# Side-chain substitutions in a minibinder against 5-hydroxyisourate hydrolase

A tyrosine in a loop near the C-terminus was the landmark of the target site, offering both an aromatic ring for nonpolar contact and a hydroxyl for hydrogen bonding. The target was 5-hydroxyisourate hydrolase from Halalkalibacterium halodurans, and its partner was a helical minibinder of 83 residues. All structures and changes in binding described here were predicted by computer, and none was measured in the laboratory.

Target sequence: MSGKVTTHVLDTSCGKPAAGVVVELWRIVEGGESELLTKAVTNQDGRLDKPLLTENKMARGVYELRFQVGDYFLRNGFVNQAYPFLHVIPVRFGLEDVNEHYHVPLLVAPGGYSTYRGS

Starting binder sequence: NNGMTGAEREAALRRGRAIVQLFLDAIRRWLAEFLPNFSADEKRERIREFAKNIRDFPKNEPDAQLVMGEFDAEVQKILDGIQ

Computed backbone of the complex, before any changes:
Amino acid sequence: MSGKVTTHVLDTSCGKPAAGVVVELWRIVEGGESELLTKAVTNQDGRLDKPLLTENKMARGVYELRFQVGDYFLRNGFVNQAYPFLHVIPVRFGLEDVNEHYHVPLLVAPGGYSTYRGS
Amino acid sequence: NNGMTGAEREAALRRGRAIVQLFLDAIRRWLAEFLPNFSADEKRERIREFAKNIRDFPKNEPDAQLVMGEFDAEVQKILDGIQ
């Protein structure tokens, strides 16, 4: 298997890569339960040093990225609220072909976000 | 003859253009929300820096890379319109 799951985070409120964002990858199983597979933190380029999922760990199914953006905004002083408007951004997606690269970038500001499959 | 069919290339261009539109929307919103009281020269400088960071963002995304020339042209139109 040659596929992988990756992300990249851009902070659109300042036009810079979002460093220090905690990103989790979860597997969604029957019954709606979820299982944490990988946890990582974005580097100075807003990327992960390693894929969240790669090679023989790639399996067909439903997954969910969870971006801990509220803590990022609070730590950097971009917001002062105890409950930032965006706290955790979930991106649920299907993994169909275990040999494909699933790159799921995030463009994020305190008041909104966009995501897409980067190919 | 670059390894894609005509239909595949057209689909990649459509996806790339949608991504570039997200980038341009981010710049326009930033200009309106965060820079309205800056001088024209400061607005241009900050928009150029933002666009530079955006150019690096999709460097491993072939679809977006197909259309980064269009992104550059649209950024220039934004810059030309700053007063």
């Amino acid at each position: 298997m040659s596929g992988k799951v990756t992300t990249h985070v851009l902070d659109t409120s300042c036009g810079k890569p979002a460093a220090g964002v905690v990103v989790e990858l979860w597997r969604i199983v029957e019954g709606g339960e979820s299982e944490l597979l990988t946890k990582a933190v974005t580097n100075q380029d807003g990327r992960l040093d390693k894929p969240l999922l790669t090679e023989n760990k790639m399996a067909r199914g439903v997954y969910e990225l969870r971006f801990q953006v509220g803590d990022y905004f609070l730590r950097n002083g971009f917001v002062n609220q105890a409950y930032p408007f965006l706290h955790v951004i979930p991106v649920r997606f299907g993994l169909e072909d275990v040999n494909e690269h699933y790159h799921v970038p995030l463009l994020v500001a305190p008041g909104g976000y966009s995501t897409y499959r980067g190919s | 003859n670059n390894g894609m069919t005509g239909a595949e290339r057209e689909a990649a261009l459509r996806r790339g253009r949608a991504i570039v539109q997200l980038f341009l929307d981010a710049i326009r919103r930033w200009l309106a929300e965060f820079l309205p009281n800056f001088s024209a020269d400061e607005k241009r400088e900050r928009i150029r820096e933002f666009a530079k960071n955006i150019r690096d963002f999709p460097k491993n995304e072939p679809d977006a890379q197909l259309v980064m020339g269009e992104f550059d042209a649209e950024v220039q139109k934004i810059l030309d319109g700053i007063q």

In the starting model, binder helix 1 laid Ile19 and Leu22 against that tyrosine, Tyr116, and extended to the target loop from Thr12 to Cys14. Helix 2 placed Phe57 among the target's His8, Val9, Leu10, Pro105 and Leu107, and the following binder loop reached target Arg47, His103 and the C-terminal tail. Each variant was built on the best design so far, the incumbent, and compared with it.

Variant 1. Trp30Tyr + Phe34Asn, both in helix 1, had a large positive predicted effect. Tyr30 gave up the tryptophan's hydrogen bond to the backbone of target Ser13 but lay against both Ser13 and Cys14, while Asn34 kept the contact with Ser13. Binder Phe50 also reached target Leu10. Smaller, more polar side chains may have suited this loop of small residues, although neither substitution could be credited alone. Both were carried forward.

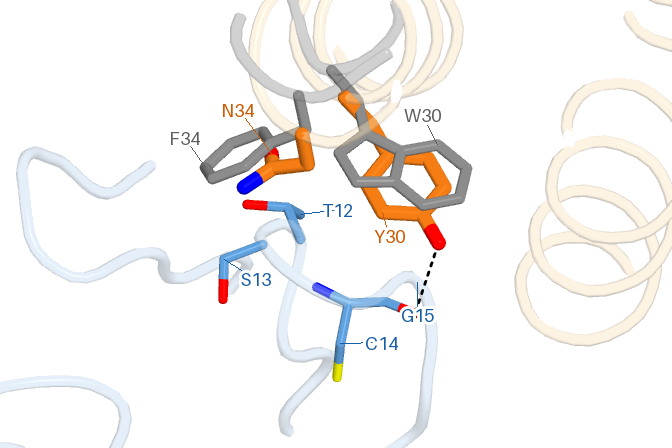
Trp30Tyr + Phe34Asn beside target Thr12, Ser13, Cys14 and Gly15, with old side chains gray, new ones orange and target residues blue. Only one of the repeated predictions is pictured each time, with dashes for its possible hydrogen bonds; the text counts only contacts that most of the models share.

Variant 2. For Asp56Tyr + Lys59Tyr, in helix 2 and the following loop, the predicted effect was strongly negative. Tyr56 kept the backbone hydrogen bond to target Arg47, leaned on Arg47 and Asp45, and hydrogen-bonded to the latter. Position 59 only grazed the target with either side chain. Binder Phe57 lost its backbone hydrogen bond to target His8 and its contact with Val9, suggesting that the added bulk disturbed its seating.

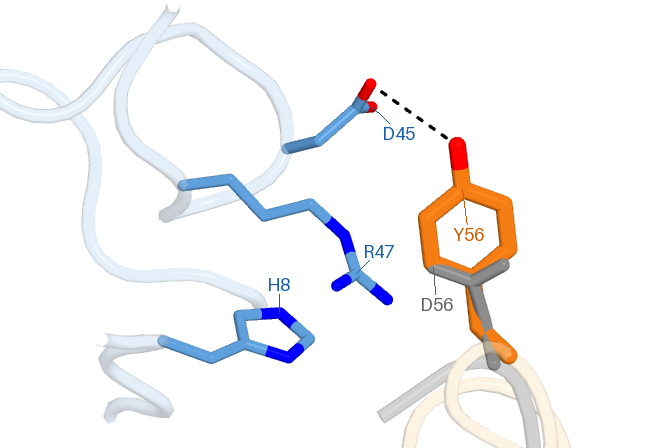
Asp56Tyr with target His8, Asp45 and Arg47.

Variant 3. Asp56Asn was predicted to be neutral and was not kept. The hydrogen bond to target Arg47 came from the binder's backbone and survived the exchange of carboxylate for amide, so a negative charge seemed unnecessary here. Binder Asp63 let go of target Ser119 without evident cost.

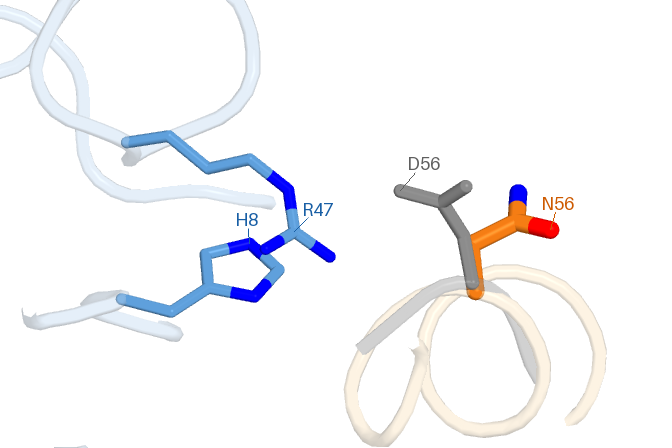
Asp56Asn with target His8 and Arg47.

Variant 4. Asp56Tyr alone had a negative predicted effect. The ring met target His8, Asp45 and Arg47, and the side chain added hydrogen bonds to Asp45 and Arg47. Yet binder Phe57 again lost its backbone bond to target His8, this time along with its contact with Pro105, so crowding may have outweighed the gains. The milder penalty than in variant 2 implied that Lys59Tyr had added to the harm there.

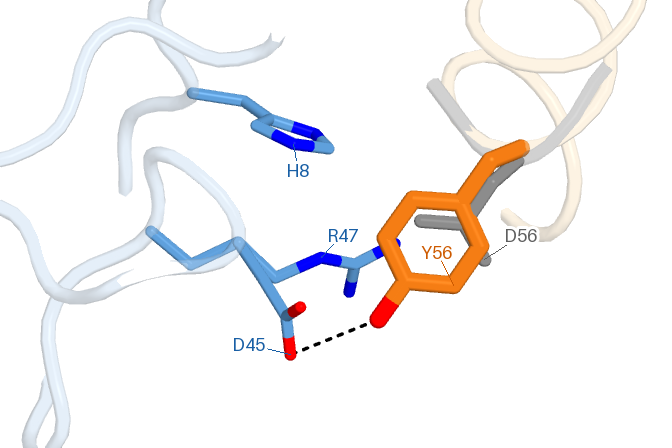
Asp56Tyr beside the target's His8, Asp45 and Arg47.

Variant 5. The predicted effect of Glu61Leu, in the binder loop, was large and negative. Glutamate had rested against target His103, Tyr116 and Gly118 and hydrogen-bonded to Tyr116, whereas leucine met only Pro105. Binder Phe57 lost its backbone bond to target His8, and new hydrogen bonds from binder Asn60 did not compensate. A branched, wholly nonpolar side chain probably fitted poorly among these polar groups.

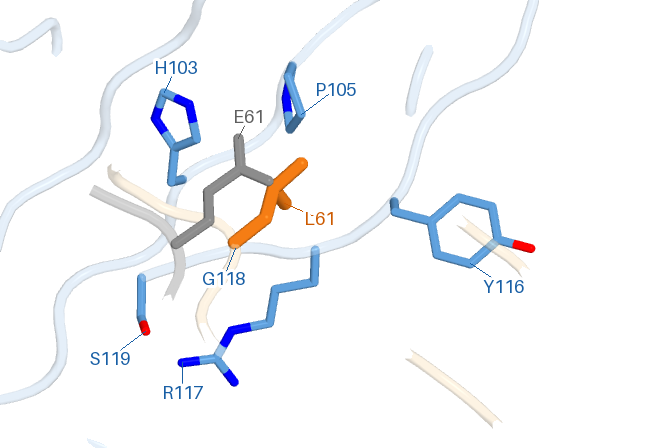
Glu61Leu with target His103, Pro105 and Tyr116 through Ser119.

Variant 6. Asn60Asp, in the same loop, gave a slightly positive predicted effect and entered the incumbent. Asparagine had only skimmed the target, while aspartate formed a salt bridge with target Arg47 and settled against His101 and His103. These closer contacts may have supplied the small gain, although binder Asp63 lost its hold on target Ser119.

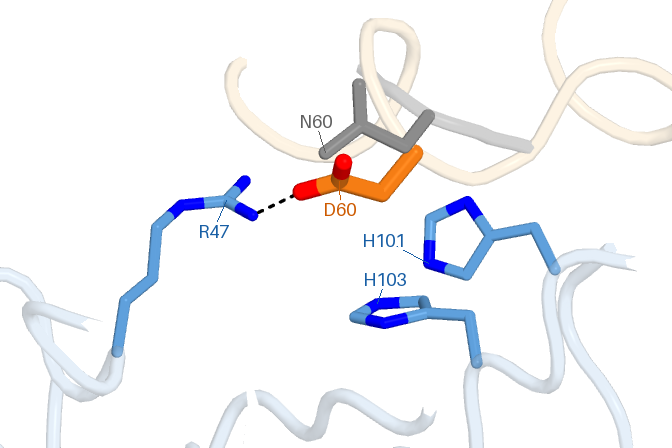
Asn60Asp with target Arg47, His101 and His103.

Variant 7. Phe57Gln + Asp60Tyr was negative in its predicted effect. Gln57 hydrogen-bonded to target His8 but gave up the ring's contacts with Leu10 and Leu107. Tyr60 stayed against target His101 and His103 and gained a backbone bond to Ser119, but could not form the salt bridge. Lost nonpolar contact or extra bulk in the loop could have been responsible, and the pair did not distinguish them.

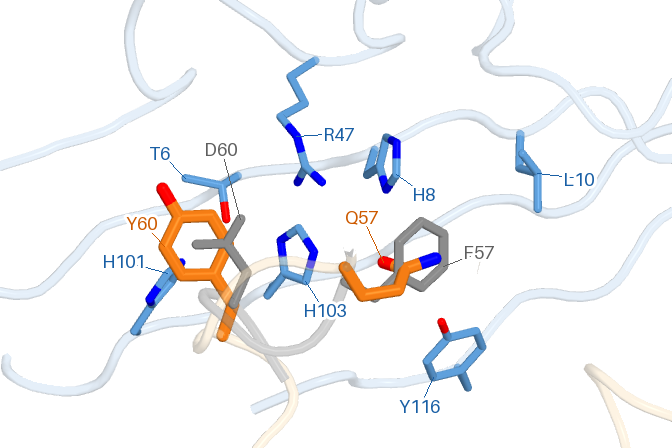
Phe57Gln + Asp60Tyr with target residues including His8, Leu10, Arg47, His101 and His103.

Variant 8. With Phe50Met + Asp60Ser, the predicted effect was negative. In helix 2, methionine kept the contacts with target Thr12 and Gly15 but not with Leu10. Ser60 lost the salt bridge and scarcely reached the target histidines. Poorer cover of the target's hydrophobic Leu10 was a plausible cause, though neither substitution was tested alone.

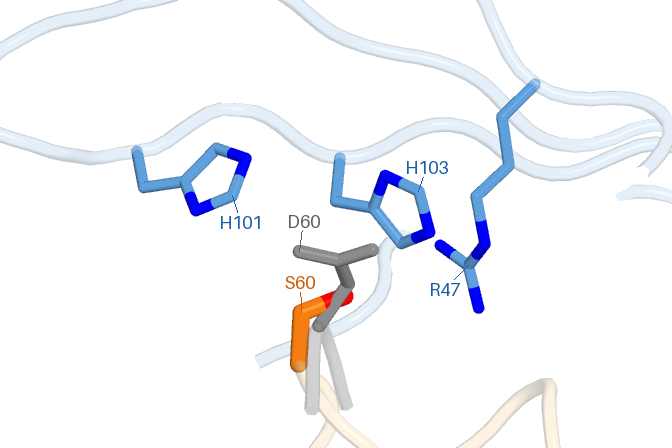
Asp60Ser with target Arg47, His101 and His103.

Variant 9. Phe57Thr had a neutral predicted effect, and the incumbent stood. Threonine lost the contacts with target Leu10 and Leu107, but it hydrogen-bonded to His8 and, through its backbone, to Arg47. Binder Ile19 and Asp63 also gained contacts with the target's tail. These gains may have offset the missing ring, which was evidently not essential.

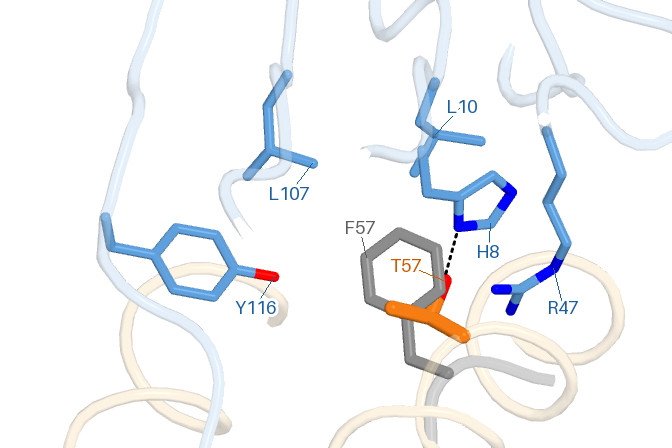
Phe57Thr with target His8, Leu10, Arg47, Leu107 and Tyr116.

Variant 10. Pro62Leu, at the start of helix 3, left predicted binding about the same. Proline's contact with target Ser119 became a backbone hydrogen bond. Nearby, binder Asp60 drew away from the target histidines while binder Glu61 gained a hydrogen bond to target His103. The loop appeared to have more than one comparable arrangement.

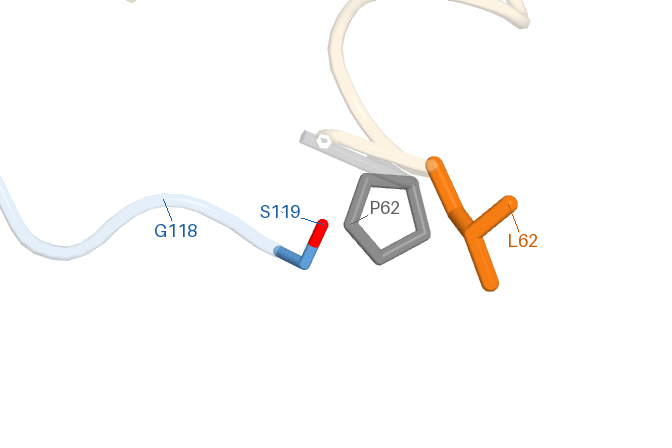
Pro62Leu with target Gly118 and Ser119.

Variant 11. In helix 1, Phe23Trp was neutral in its predicted effect. The indole traded phenylalanine's contact with target Leu107 for a hydrogen bond to Tyr116, and the binder shifted on the site. Binder Ala26 left target Thr12, and binder Phe57 left target His8. Binder Arg15 bonded to the backbone of target Arg117, at the price of bringing like charges together. Gains and losses apparently cancelled.

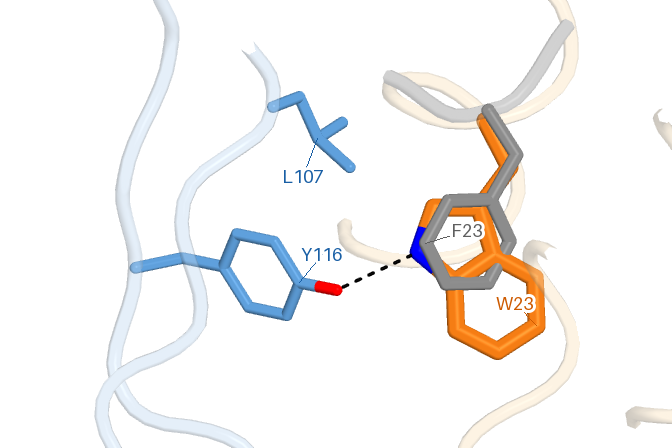
Phe23Trp with target Leu107 and Tyr116.

Variant 12. Asp60Gln produced no appreciable predicted effect. Glutamine remained against target His101 and His103, and a hydrogen bond to His103 replaced the salt bridge to Arg47. An uncharged polar contact thus seemed to serve about as well as the charged one. Aspartate stayed in the incumbent.

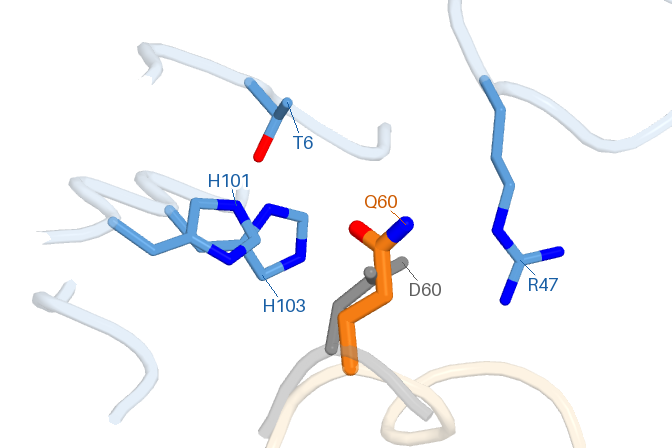
Asp60Gln with target Thr6, Arg47, His101 and His103.

Variant 13. For Glu61Ser, the predicted effect was neutral. Serine no longer reached target His103 or Tyr116, but it stayed beside Gly118 and hydrogen-bonded to its backbone. Set against the leucine of variant 5, this suggested that position 61 benefited from a polar interaction, whose partner did not have to be the target tyrosine.

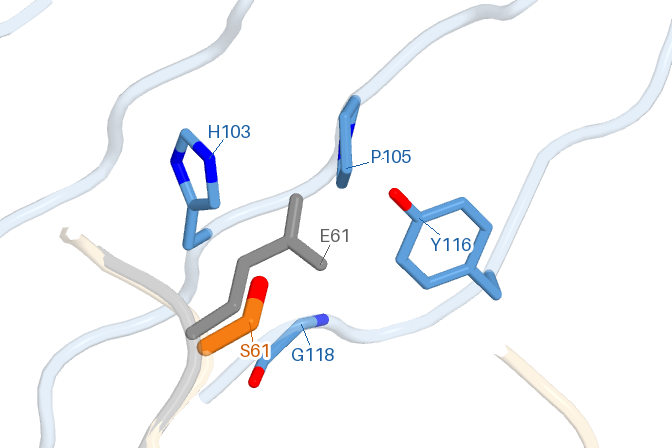
Glu61Ser with target His103, Pro105, Tyr116 and Gly118.

Variant 14. Pro62Lys made essentially no predicted difference. Lysine preserved the contact with target Ser119 and added a hydrogen bond between its own backbone and that of target Gly118, while binder Asn34 slipped away from target Ser13. As with leucine, the new bond involved the main chain, which may explain why such different side chains were tolerated.

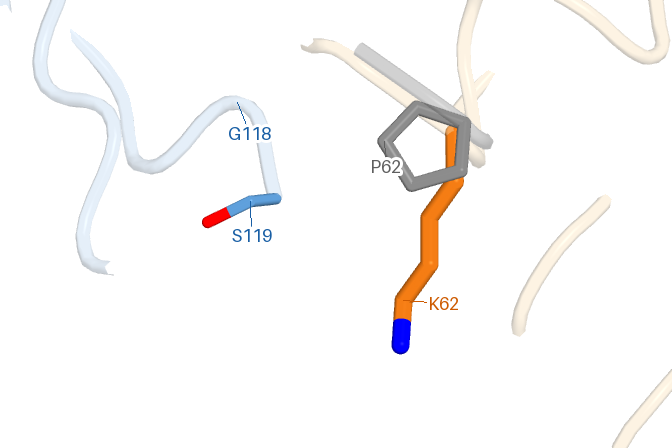
Pro62Lys with target Gly118 and Ser119.

Variant 15. Leu22His + Asp60Tyr had a negative predicted effect. In helix 1, His22 kept the contact with target Tyr116 and added a hydrogen bond to Ser114. Tyr60 again lay against the target histidines without the salt bridge. Its presence in variant 7 as well made it suspect, but partly burying a polar histidine in place of leucine could also have been costly.

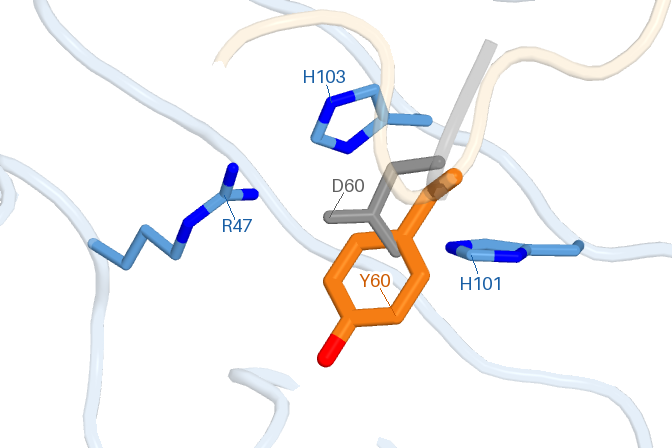
Asp60Tyr with target Arg47, His101 and His103.

Variant 16. The pair Ala26Ser + Glu61Thr gave a negative predicted effect. Ser26, in helix 1, touched target Thr12 as alanine had, while Thr61 kept target Gly118 but lost His103 and Tyr116. Unlike serine in variant 13, threonine made no replacement hydrogen bond. That may have mattered, although a penalty from the new hydroxyl at position 26 could not be excluded.

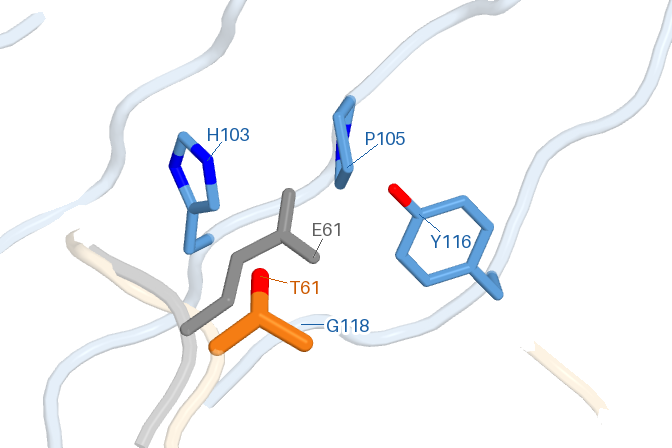
Glu61Thr with target His103, Pro105, Tyr116 and Gly118.

Variant 17. Glu49Gln, in helix 2, was predicted to be neutral. Glutamate had only brushed target Gly15 and Lys16, and glutamine stayed at the margin near Gly15. Farther away, binder Asp60 lost its salt bridge while binder Glu61 gained a hydrogen bond to target His103, another sign that the bridge was replaceable.

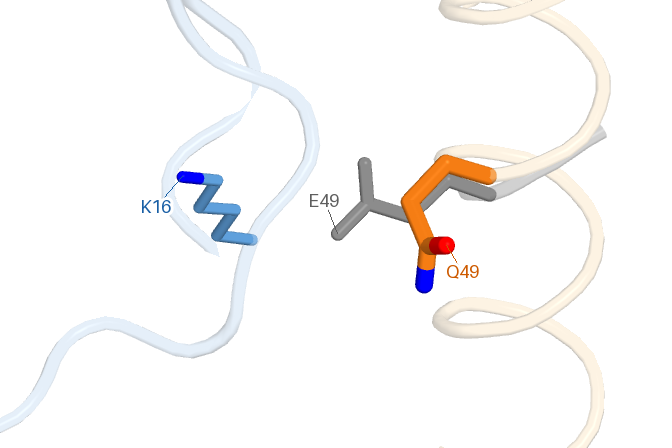
Glu49Gln with target Lys16.

Variant 18. Pro58Val, at the end of helix 2, had a positive predicted effect and was carried forward. Proline had made no consistent contact, and valine only grazed target Tyr116, so direct contact explained little. Binder Phe23 gained target Leu10 and binder Asp63 regained target Ser119, while binder Asp60 lost its salt bridge and histidine contacts. Replacing proline restores a backbone NH and relaxes the main chain, which may have let the binder settle more favorably.

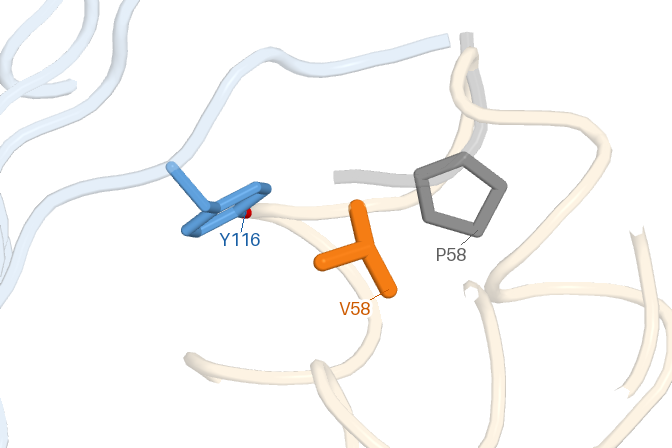
Pro58Val with target Tyr116.

Variant 19. The predicted effect of Glu61Gln was neutral, and glutamate was retained. Glutamine kept the contacts with target His103 and Tyr116, including the hydrogen bond to the tyrosine, and also met Gly118. Binder Phe57 lost its backbone bond to target His8 without evident penalty, so that loss alone probably did not explain the earlier negative results. At position 61, hydrogen bonding seemed to matter more than charge.

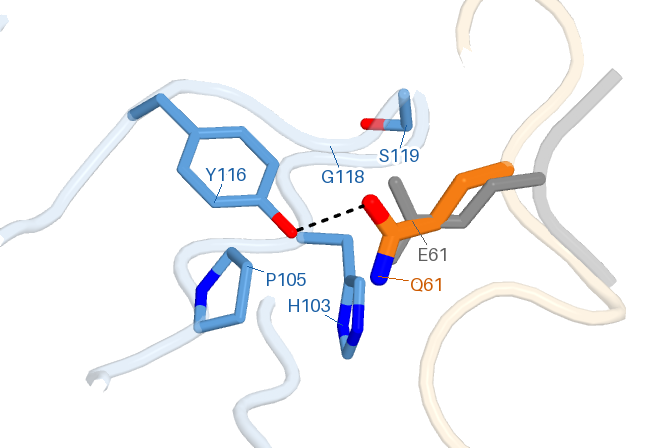
Glu61Gln with target His103, Pro105, Tyr116, Gly118 and Ser119.

The best design overall was variant 18, which differed from the start by Trp30Tyr + Phe34Asn + Pro58Val + Asn60Asp. Their combined predicted effect was large and positive, and the interface was modelled with confidence.

Final binder sequence: NNGMTGAEREAALRRGRAIVQLFLDAIRRYLAENLPNFSADEKRERIREFAKNIRDFVKDEPDAQLVMGEFDAEVQKILDGIQ

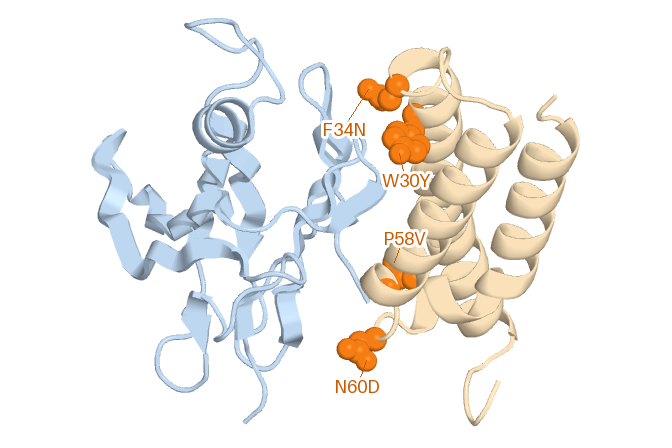
The final complex, with the target pale blue, the binder pale orange and the side chains that differ from the start as orange spheres.

The predictions favored a largely nonpolar center with polar edges. In the final model, binder Ile19, Leu22 and Phe23 gathered on target Tyr116, binder Phe23, Phe50 and Phe57 covered target Leu10, and the small binder Ala26 met target Thr12. Threonine at 57 and tryptophan at 23 were tolerated but brought no gain. Beside target Ser13 and Cys14, the binder pair Tyr30 and Asn34 was strongly preferred to tryptophan and phenylalanine.

Along binder helix 2 and its loop, the favored design had Asn53 bonded to the backbone of target Gly15, and valine in place of proline at 58. The predictions supported a compact aspartate or asparagine at 56, aspartate or glutamine at 60, and a hydrogen-bonding glutamate, glutamine or serine at 61, while positions 49 and 62 accepted the substitutions tried. They argued most clearly against tyrosine at 56, especially with another at 59, and against leucine at 61. Binder His22, Ser26, Met50, Gln57, Ser60, Tyr60 and Thr61 appeared only in unfavorable pairs and warranted caution, although their individual effects remained unresolved.